Side-chain replacements in an antibody Fv designed against PurS

The target was PurS, a subunit of bacterial phosphoribosylformylglycinamidine synthase.

Target sequence: MKAYVYVSLKKSVLDPQGKTIHGALNKMGYKGLADVRQGKYFEIQLDGLNHDQAKAEVERAAKEVLTNPVIEEYRYSIEE

Starting Fv, with its heavy (HC) and light (LC) chains each numbered sequentially: VH: QITLKESGPTLVKPTQTLTLTCTFSGFGIVLDNFLDSWIRQPPGKALEWLASILLSGQEIYNPSLKSRLTVTKDTSKNQVVLTMTNMDPVDTATYYCARQVPGGIEYWGQGTLVTVSS VL: DIQMTQSPSSLSTSVGDRVTITCRASQDIDTYLAWYQQKPGKAPKLLIYDASKLQSGVASRFSGSGSGTDFTFTISSLQPEDVATYFCQQFDGFPLTFGQGTKLEIK

Folding the sequences together gives this model.
């Protein structure tokens, strides 16, 4: 069982690398790209947990360790 | 163990600019999702957050003080620097640097008292 | 801005007593709240993170509870070394804000 925790900066926090990439894409002629923001994700191998246990443990890890709620937000998914 | 230490002047005259340096030393395993902050505490009063700087170099300021504050990072020296302009006697406080991790501010400097008087 | 209202502002009690301190947030902050101890002339020390989790190396007589807007910090049995100022801090968003503090003394 594998989990993915996707972490990105809150909208109110500037993403300098995303802004640089956005500017470069505009200069290269890409159209309709209103904004670009970079994020990260964690792949977590799960063992010995049922689906409900896995969901609870992944959410706890994401909230308490993998995400700093002052500057970041998260979403997660679990796949079998 | 990561340790933090504030350095700079302890006495500043009104209208002068205060510059404080936070030096990080030691070793610790820390995710890159932290931010470093400057926080002050007037004698006998509550703590007030001033500014933060992310690992990326992005700066975030207390809106009530934004026009007076600059925070910068010097990664080659492991330092974060606070500059505060137009100092006034009401700015007399102990100034702390701190590292915010998920869950709270785990690491604090010892603090430096800055007195603003004629 | 998220305002933190802490009460009481001061408390004088006896060794062995149960101590309760509260913080109220002006909006829902989930469990994004920390509790600190500050002794005179010293930097704050993190005691409770994420509203209810005990920081490593912190005595088990300290505890926290709550979510949303109402939070409680408890010392189950006051010890002489617990004389300090205690305060909460929200970390749900900027500006980062602190409770006004509770000065704890022994009778």

All structures and effects on binding described here were calculated, and only experiments could confirm them.

The first mutant carried LC K53R in CDR-L2, where the lysine formed a salt bridge with Glu64 in a target helix. Predicted binding was essentially unchanged, and the starting design was retained. Arginine kept the bridge and packed against Glu64, but it also lay near target Arg60, where repulsion may have offset the added contact.

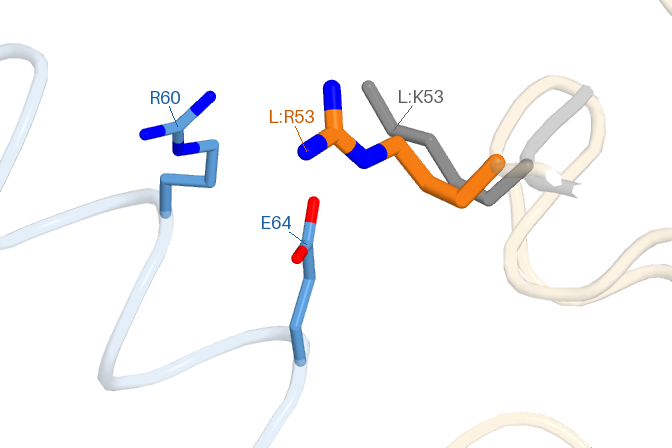
LC K53R beside target Arg60 and Glu64, with the old side chain in gray, the new one in orange and target residues in blue. In every panel, a dashed line is a polar contact in that particular model; the text counts only contacts that most of the models share.

In CDR-H3, HC P102A replaced a proline that rested against target Val65, Thr67 and Asn68, where the helix runs into a loop. The calculation disfavored this mutant, and proline stayed. No reliable bound arrangement emerged, so it can only be inferred that alanine lacked the ring's close fit or its restraint on the backbone.

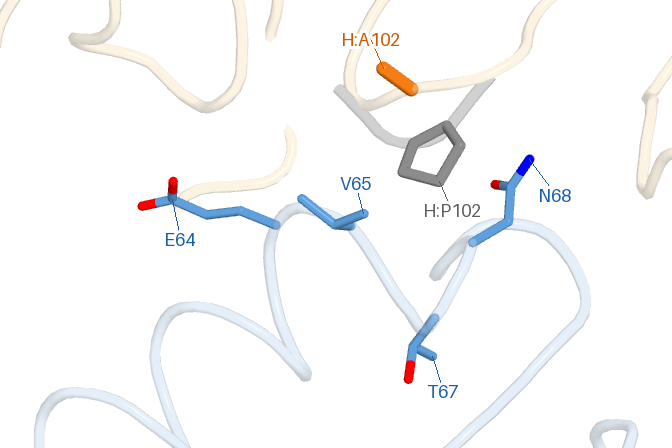
HC P102A laid onto the earlier design's pose, with target Glu64, Val65, Thr67 and Asn68.

LC Y32L exchanged a CDR-L1 tyrosine that lay against target Lys63 and Pro69. The result was a predicted loss, and the replacement was dropped. The model could not place this mutant with confidence. An aromatic ring offers a flat face to both proline and the hydrocarbon part of lysine, which branched leucine may have been unable to match.

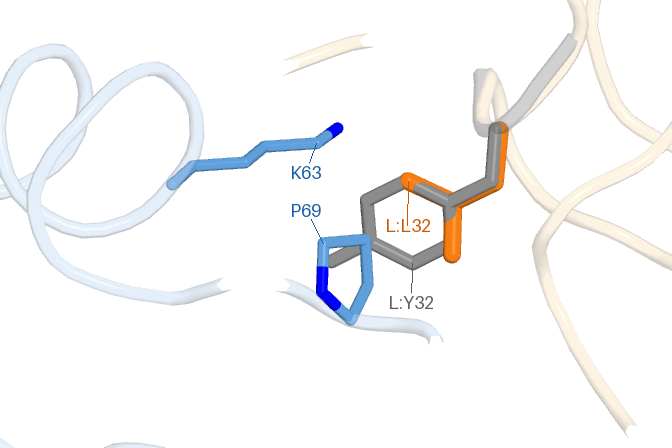
LC Y32L superimposed on the earlier design's pose, with target Lys63 and Pro69.

A double mutant combined HC L35F, at a CDR-H1 leucine touching target Val70, with HC P102Y, at the proline against target Val65, Thr67 and Asn68. By the model it was less likely to bind, and neither replacement was kept. Its pose was uncertain. The larger rings may have crowded the interface, but their effects could not be separated.

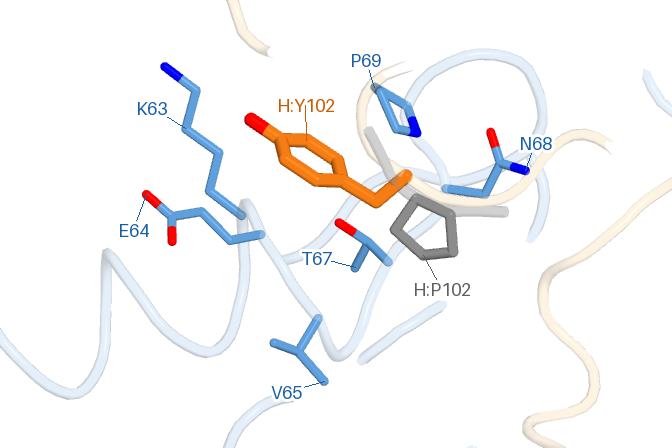
HC P102Y with the target stretch of Lys63, Glu64, Val65, Thr67, Asn68 and Pro69.

HC P102Q put a flexible, polar side chain in place of the same proline beside target Val65, Thr67 and Asn68. Predicted binding was reduced, leaving the starting sequence as the best design so far. New contacts could not be assigned reliably, but glutamine's capacity for hydrogen bonding apparently did not compensate for the missing ring.

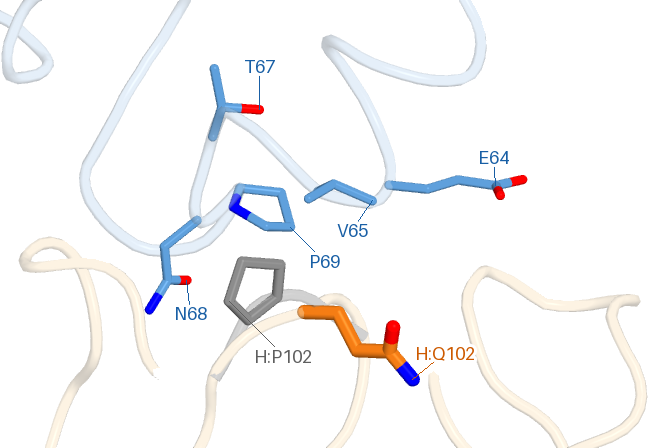
HC P102Q near target Glu64, Val65, Thr67, Asn68 and Pro69.

One position along CDR-H3, HC G103R replaced a glycine that had no consistent contact with the target. The calculation favored this mutant, which became the best design so far. The arginine formed a salt bridge with target Glu64, the probable source of the gain. Nearby, LC Asp50 took over from LC Asp30 as the partner of target Lys63, and LC Lys53 packed against Glu64. Contacts of HC Leu35 with target Val70 and of HC Gln58 with target Val13 were lost.

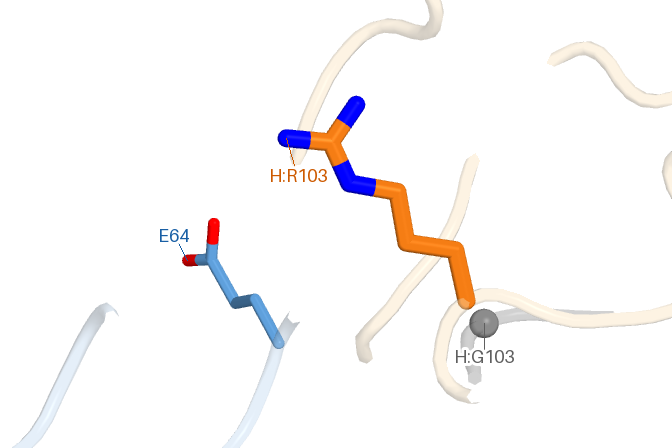
HC G103R shown with target Glu64.

On that background, LC T31D in CDR-L1 was paired with LC F91L in CDR-L3. The threonine had hydrogen-bonded to target Lys63, and the phenylalanine had contacted target Pro69 and Val70. Together they gave a predicted gain, and both were carried forward. LC Asp31 formed a salt bridge with Lys63, while LC Leu91 made a main-chain hydrogen bond to the backbone of Val70. Better charge pairing may have helped, as may a closer backbone approach allowed by the smaller side chain, but neither replacement was tested alone.

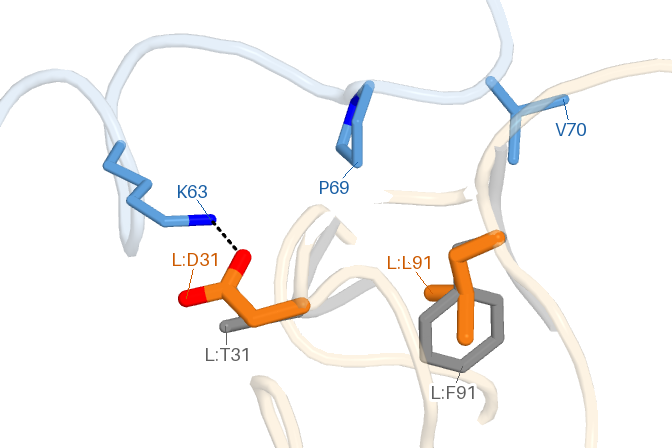
LC F91L and LC T31D with target Lys63, Pro69 and Val70.

HC Q58V altered a CDR-H2 glutamine that touched target Val13 and Leu14 and hydrogen-bonded to the Leu14 backbone. It was predicted to be tolerated, without advantage, and was not adopted. Valine lay against target Pro16 instead. Among other shifts, HC Leu35 regained target Val70 and HC Gln100 lost a backbone hydrogen bond to target Asn68. New nonpolar contacts seemed roughly to balance what was given up.

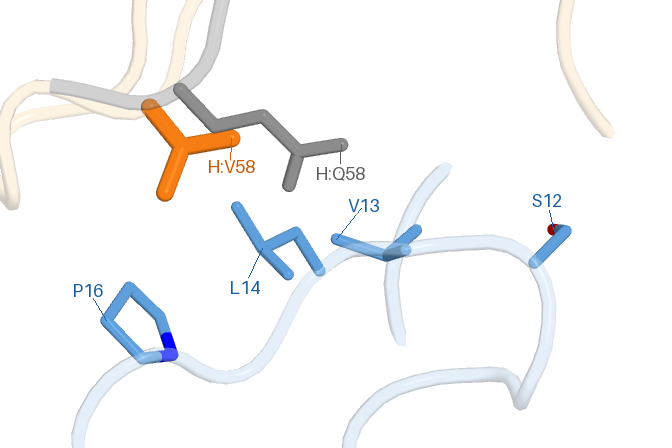
HC Q58V beside target Ser12, Val13, Leu14 and Pro16.

HC P102A was then made in the best design so far, where the proline still met target Val65, Thr67 and Asn68. Predicted binding was greatly reduced, and the mutant was discarded. Again no dependable pose was found. The replacements accepted in the meantime had evidently not relieved the need for proline.

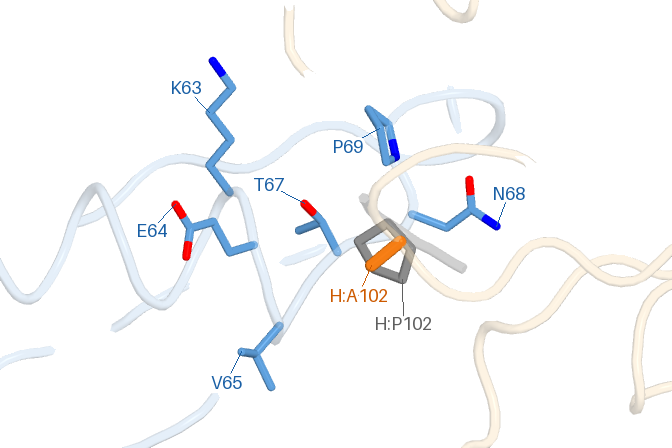
HC P102A with target Lys63, Glu64, Val65, Thr67, Asn68 and Pro69.

The next mutant joined HC N33P in CDR-H1 to LC Y49N in the framework. HC Asn33 had hydrogen-bonded to the backbone of target Val65 and Leu66, and had held target Asn68 through packing and a main-chain hydrogen bond. LC Tyr49 had both touched and hydrogen-bonded to target Glu64. The pair was predicted to be severely damaging and was rejected.

HC Pro33 contacted target Leu66, Thr67 and Asn68 and kept a main-chain bond to Asn68, but it had no side-chain amide to offer the target backbone. LC Asn49 made no lasting contact. The salt bridges from HC Asp32, HC Arg103 and LC Asp50 to target Lys40, Glu64 and Lys63, respectively, also disappeared, although the arginine found the Glu64 backbone. This erosion of polar contacts probably explained the loss, which could not be assigned to either replacement alone.

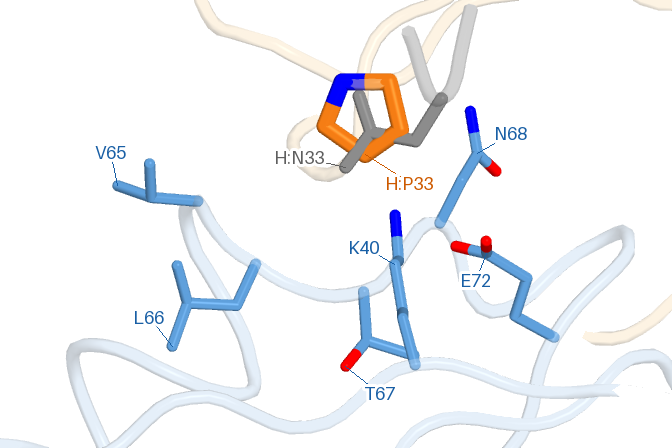
HC N33P among target Lys40, Val65, Leu66, Thr67, Asn68 and Glu72.

LC L91V shortened the CDR-L3 residue whose main chain bonded to that of target Val70. By the model, binding was about as likely as before, and leucine was retained. Valine only grazed target Pro69 and Val70, while HC Leu35 came into contact with Val70. Extensive side-chain packing from LC position 91 therefore appeared unnecessary.

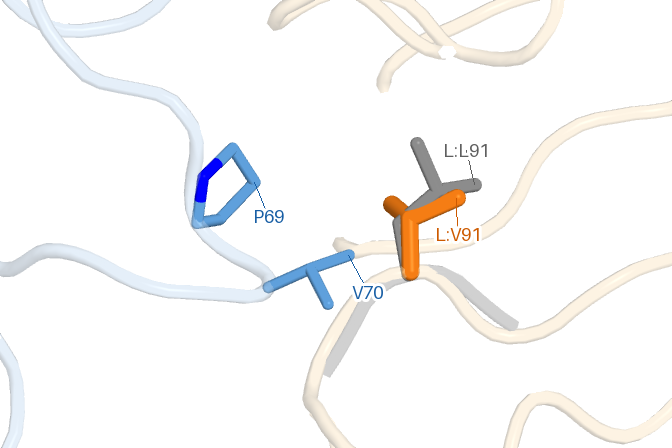
LC L91V next to target Pro69 and Val70.

HC P102N and LC Y32N together put asparagine in place of the proline against target Val65, Thr67 and Asn68 and the tyrosine against target Pro69. The result was a large predicted loss, and neither was kept. The bound arrangement was too uncertain to show new contacts. Small polar amides were presumably poor substitutes for the two rings, in line with earlier mutants at both positions, though the share of each was unknown.

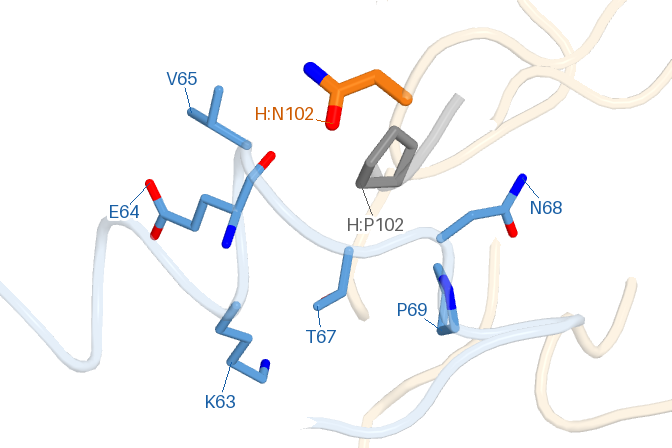
HC P102N alongside target Lys63, Glu64, Val65, Thr67, Asn68 and Pro69.

LC D50K reversed a charge in CDR-L2, where the aspartate paired with target Lys63 but also sat close to the like-charged Glu64. The calculation disfavored the reversal, and aspartate stayed. Lysine bridged to Glu64 and LC Asp30 picked up Lys63, but LC Tyr49 lost its hydrogen bond to Glu64 and LC Lys53 its packing there. With HC Arg103 and LC Lys53 already serving that glutamate, another positive group probably competed with them.

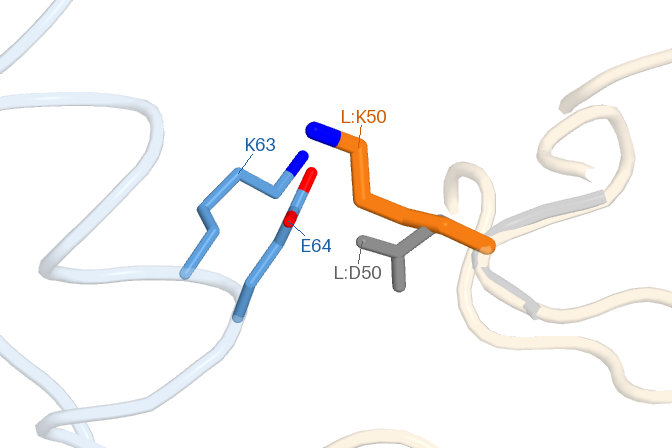
LC D50K with target Lys63 and Glu64.

LC L91W placed tryptophan at the leucine whose main chain hydrogen-bonded to the backbone of target Val70. By the model this mutant was much less likely to bind, and it was set aside. The indole lay against target Pro69 and Val70, as phenylalanine had, and the backbone bond was no longer seen. Since valine had been tolerated with only light contact, excess bulk against the target loop seemed a likelier cause than the missing bond alone.

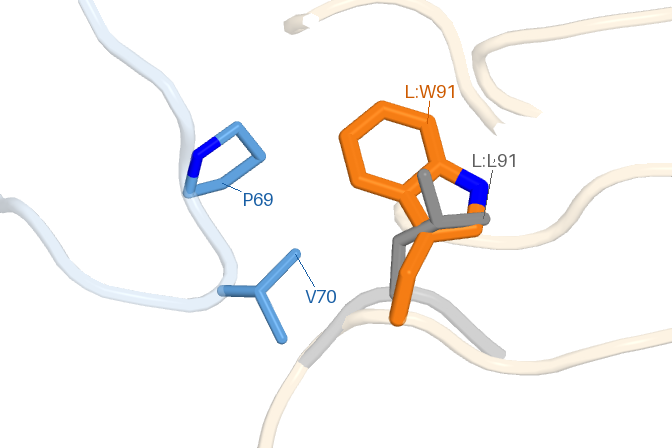
LC L91W beside target Pro69 and Val70.

HC Q58M returned to the glutamine that contacted target Val13 and Leu14 and bonded to the Leu14 backbone. Predicted binding was about the same, so glutamine remained. Methionine rested on target Val13 and Pro16 without that hydrogen bond, and both HC Leu35 and LC Leu91 gained packing against target Val70. As with valine, nonpolar contact appeared able to stand in for the polar one without improving on it.

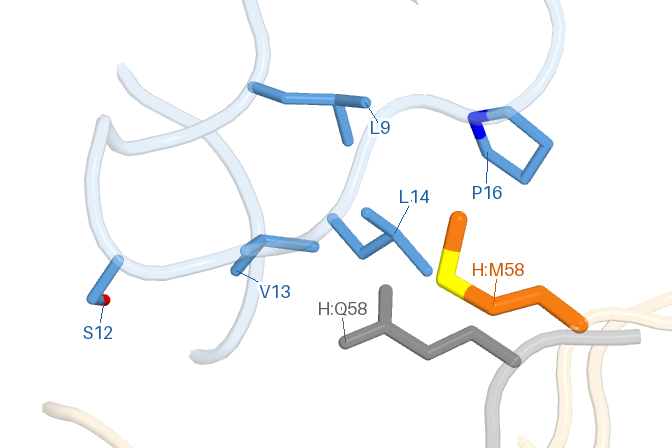
HC Q58M among target Leu9, Ser12, Val13, Leu14 and Pro16.

LC F94Y added a hydroxyl to a CDR-L3 phenylalanine lying against target Val70 and Ile71. The replacement was predicted to be tolerated but brought no gain, and it was not carried forward. Tyrosine hydrogen-bonded to the backbone of target Ser12 and left Val70 and Ile71, which HC Leu35 now touched. The new bond may simply have made up for the packing that the ring surrendered.

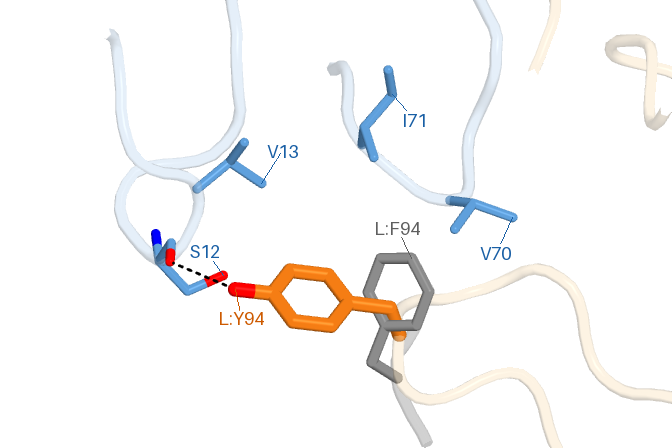
LC F94Y near target Ser12, Val13, Val70 and Ile71.

HC P102W introduced tryptophan at the proline facing target Val65, Thr67 and Asn68. The calculation strongly disfavored it, and the best design so far was unchanged. No trustworthy pose was obtained. Because small, polar and aromatic substitutes had all fared poorly, proline's particular shape and backbone restraint probably mattered more than size alone.

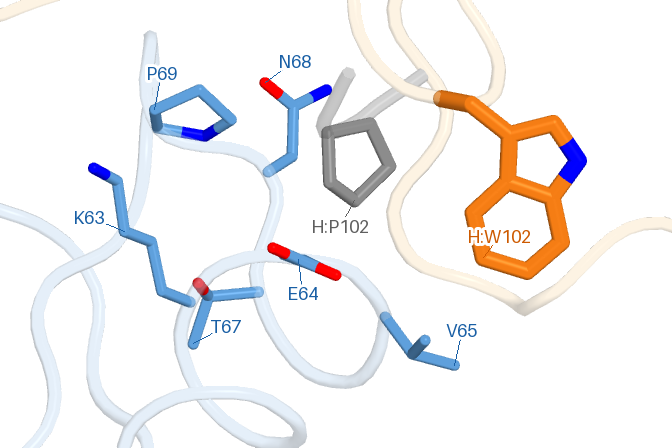
HC P102W with target Lys63, Glu64, Val65, Thr67, Asn68 and Pro69.

LC F94L exchanged the phenylalanine on target Val70 and Ile71 for a smaller, aliphatic side chain. Predicted binding was improved, and the replacement was kept. Leucine preserved both contacts, HC Leu35 joined it on Ile71, and HC Gln58 shifted its packing from target Leu14 to Pro16. HC Gln100 now bonded to target Asn68 through its side chain instead of its backbone. Leucine may have fitted the two branched target residues more snugly, although its own contacts did not explain the gain.

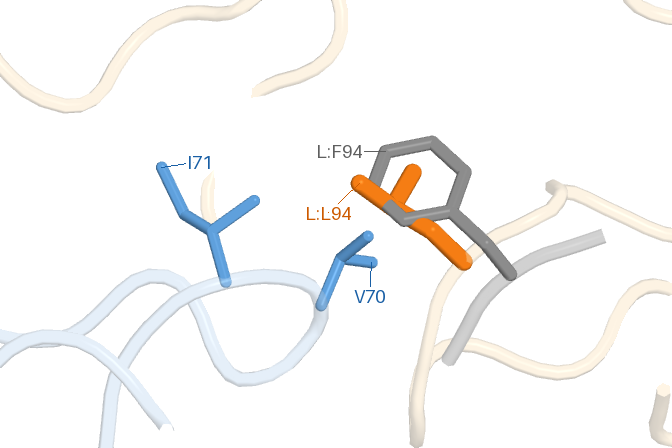
LC F94L next to target Val70 and Ile71.

This mutant was the best design overall. It carried HC G103R with LC T31D, F91L and F94L, and by the model it was far more likely to bind than the starting Fv, with a confidently predicted interface.

Final Fv: VH: QITLKESGPTLVKPTQTLTLTCTFSGFGIVLDNFLDSWIRQPPGKALEWLASILLSGQEIYNPSLKSRLTVTKDTSKNQVVLTMTNMDPVDTATYYCARQVPRGIEYWGQGTLVTVSS VL: DIQMTQSPSSLSTSVGDRVTITCRASQDIDDYLAWYQQKPGKAPKLLIYDASKLQSGVASRFSGSGSGTDFTFTISSLQPEDVATYFCQQLDGLPLTFGQGTKLEIK

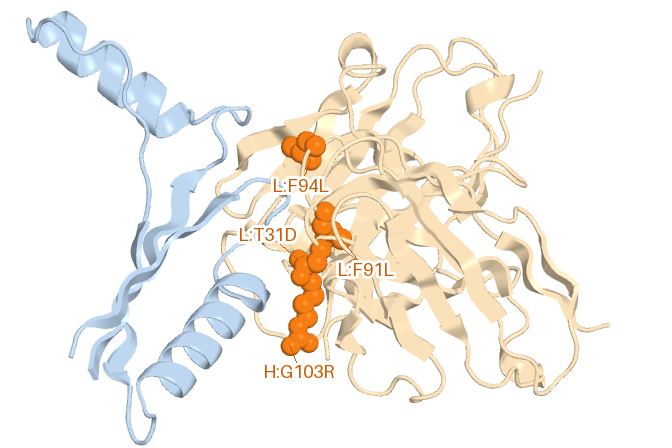
The whole final complex, with the target in pale blue, the Fv in pale orange and the side chains that differ from the start as orange spheres.

The predictions favored a binder that gripped the target from Lys63 to Ile71, matching charges on the helix and shape on the following loop. Target Lys63 was best served by acidic side chains at LC 31 and 50, and target Glu64 by basic ones at HC 103 and LC 53, together with LC Tyr49. At the end of the helix, the preferred design kept proline at HC 102, asparagine at HC 33 to bond with the target backbone, and tyrosine at LC 32 against target Lys63 and Pro69. Around target Val70 and Ile71, the calculation preferred moderately sized aliphatic side chains at LC 91 and 94, whereas HC 58 accepted polar and nonpolar residues alike.

By the same predictions, the changes to avoid were replacing HC Pro102, removing the aromatic ring at LC 32, placing a positive charge at LC 50, putting a residue as bulky as tryptophan at LC 91, and giving up HC Asn33 and LC Tyr49 together.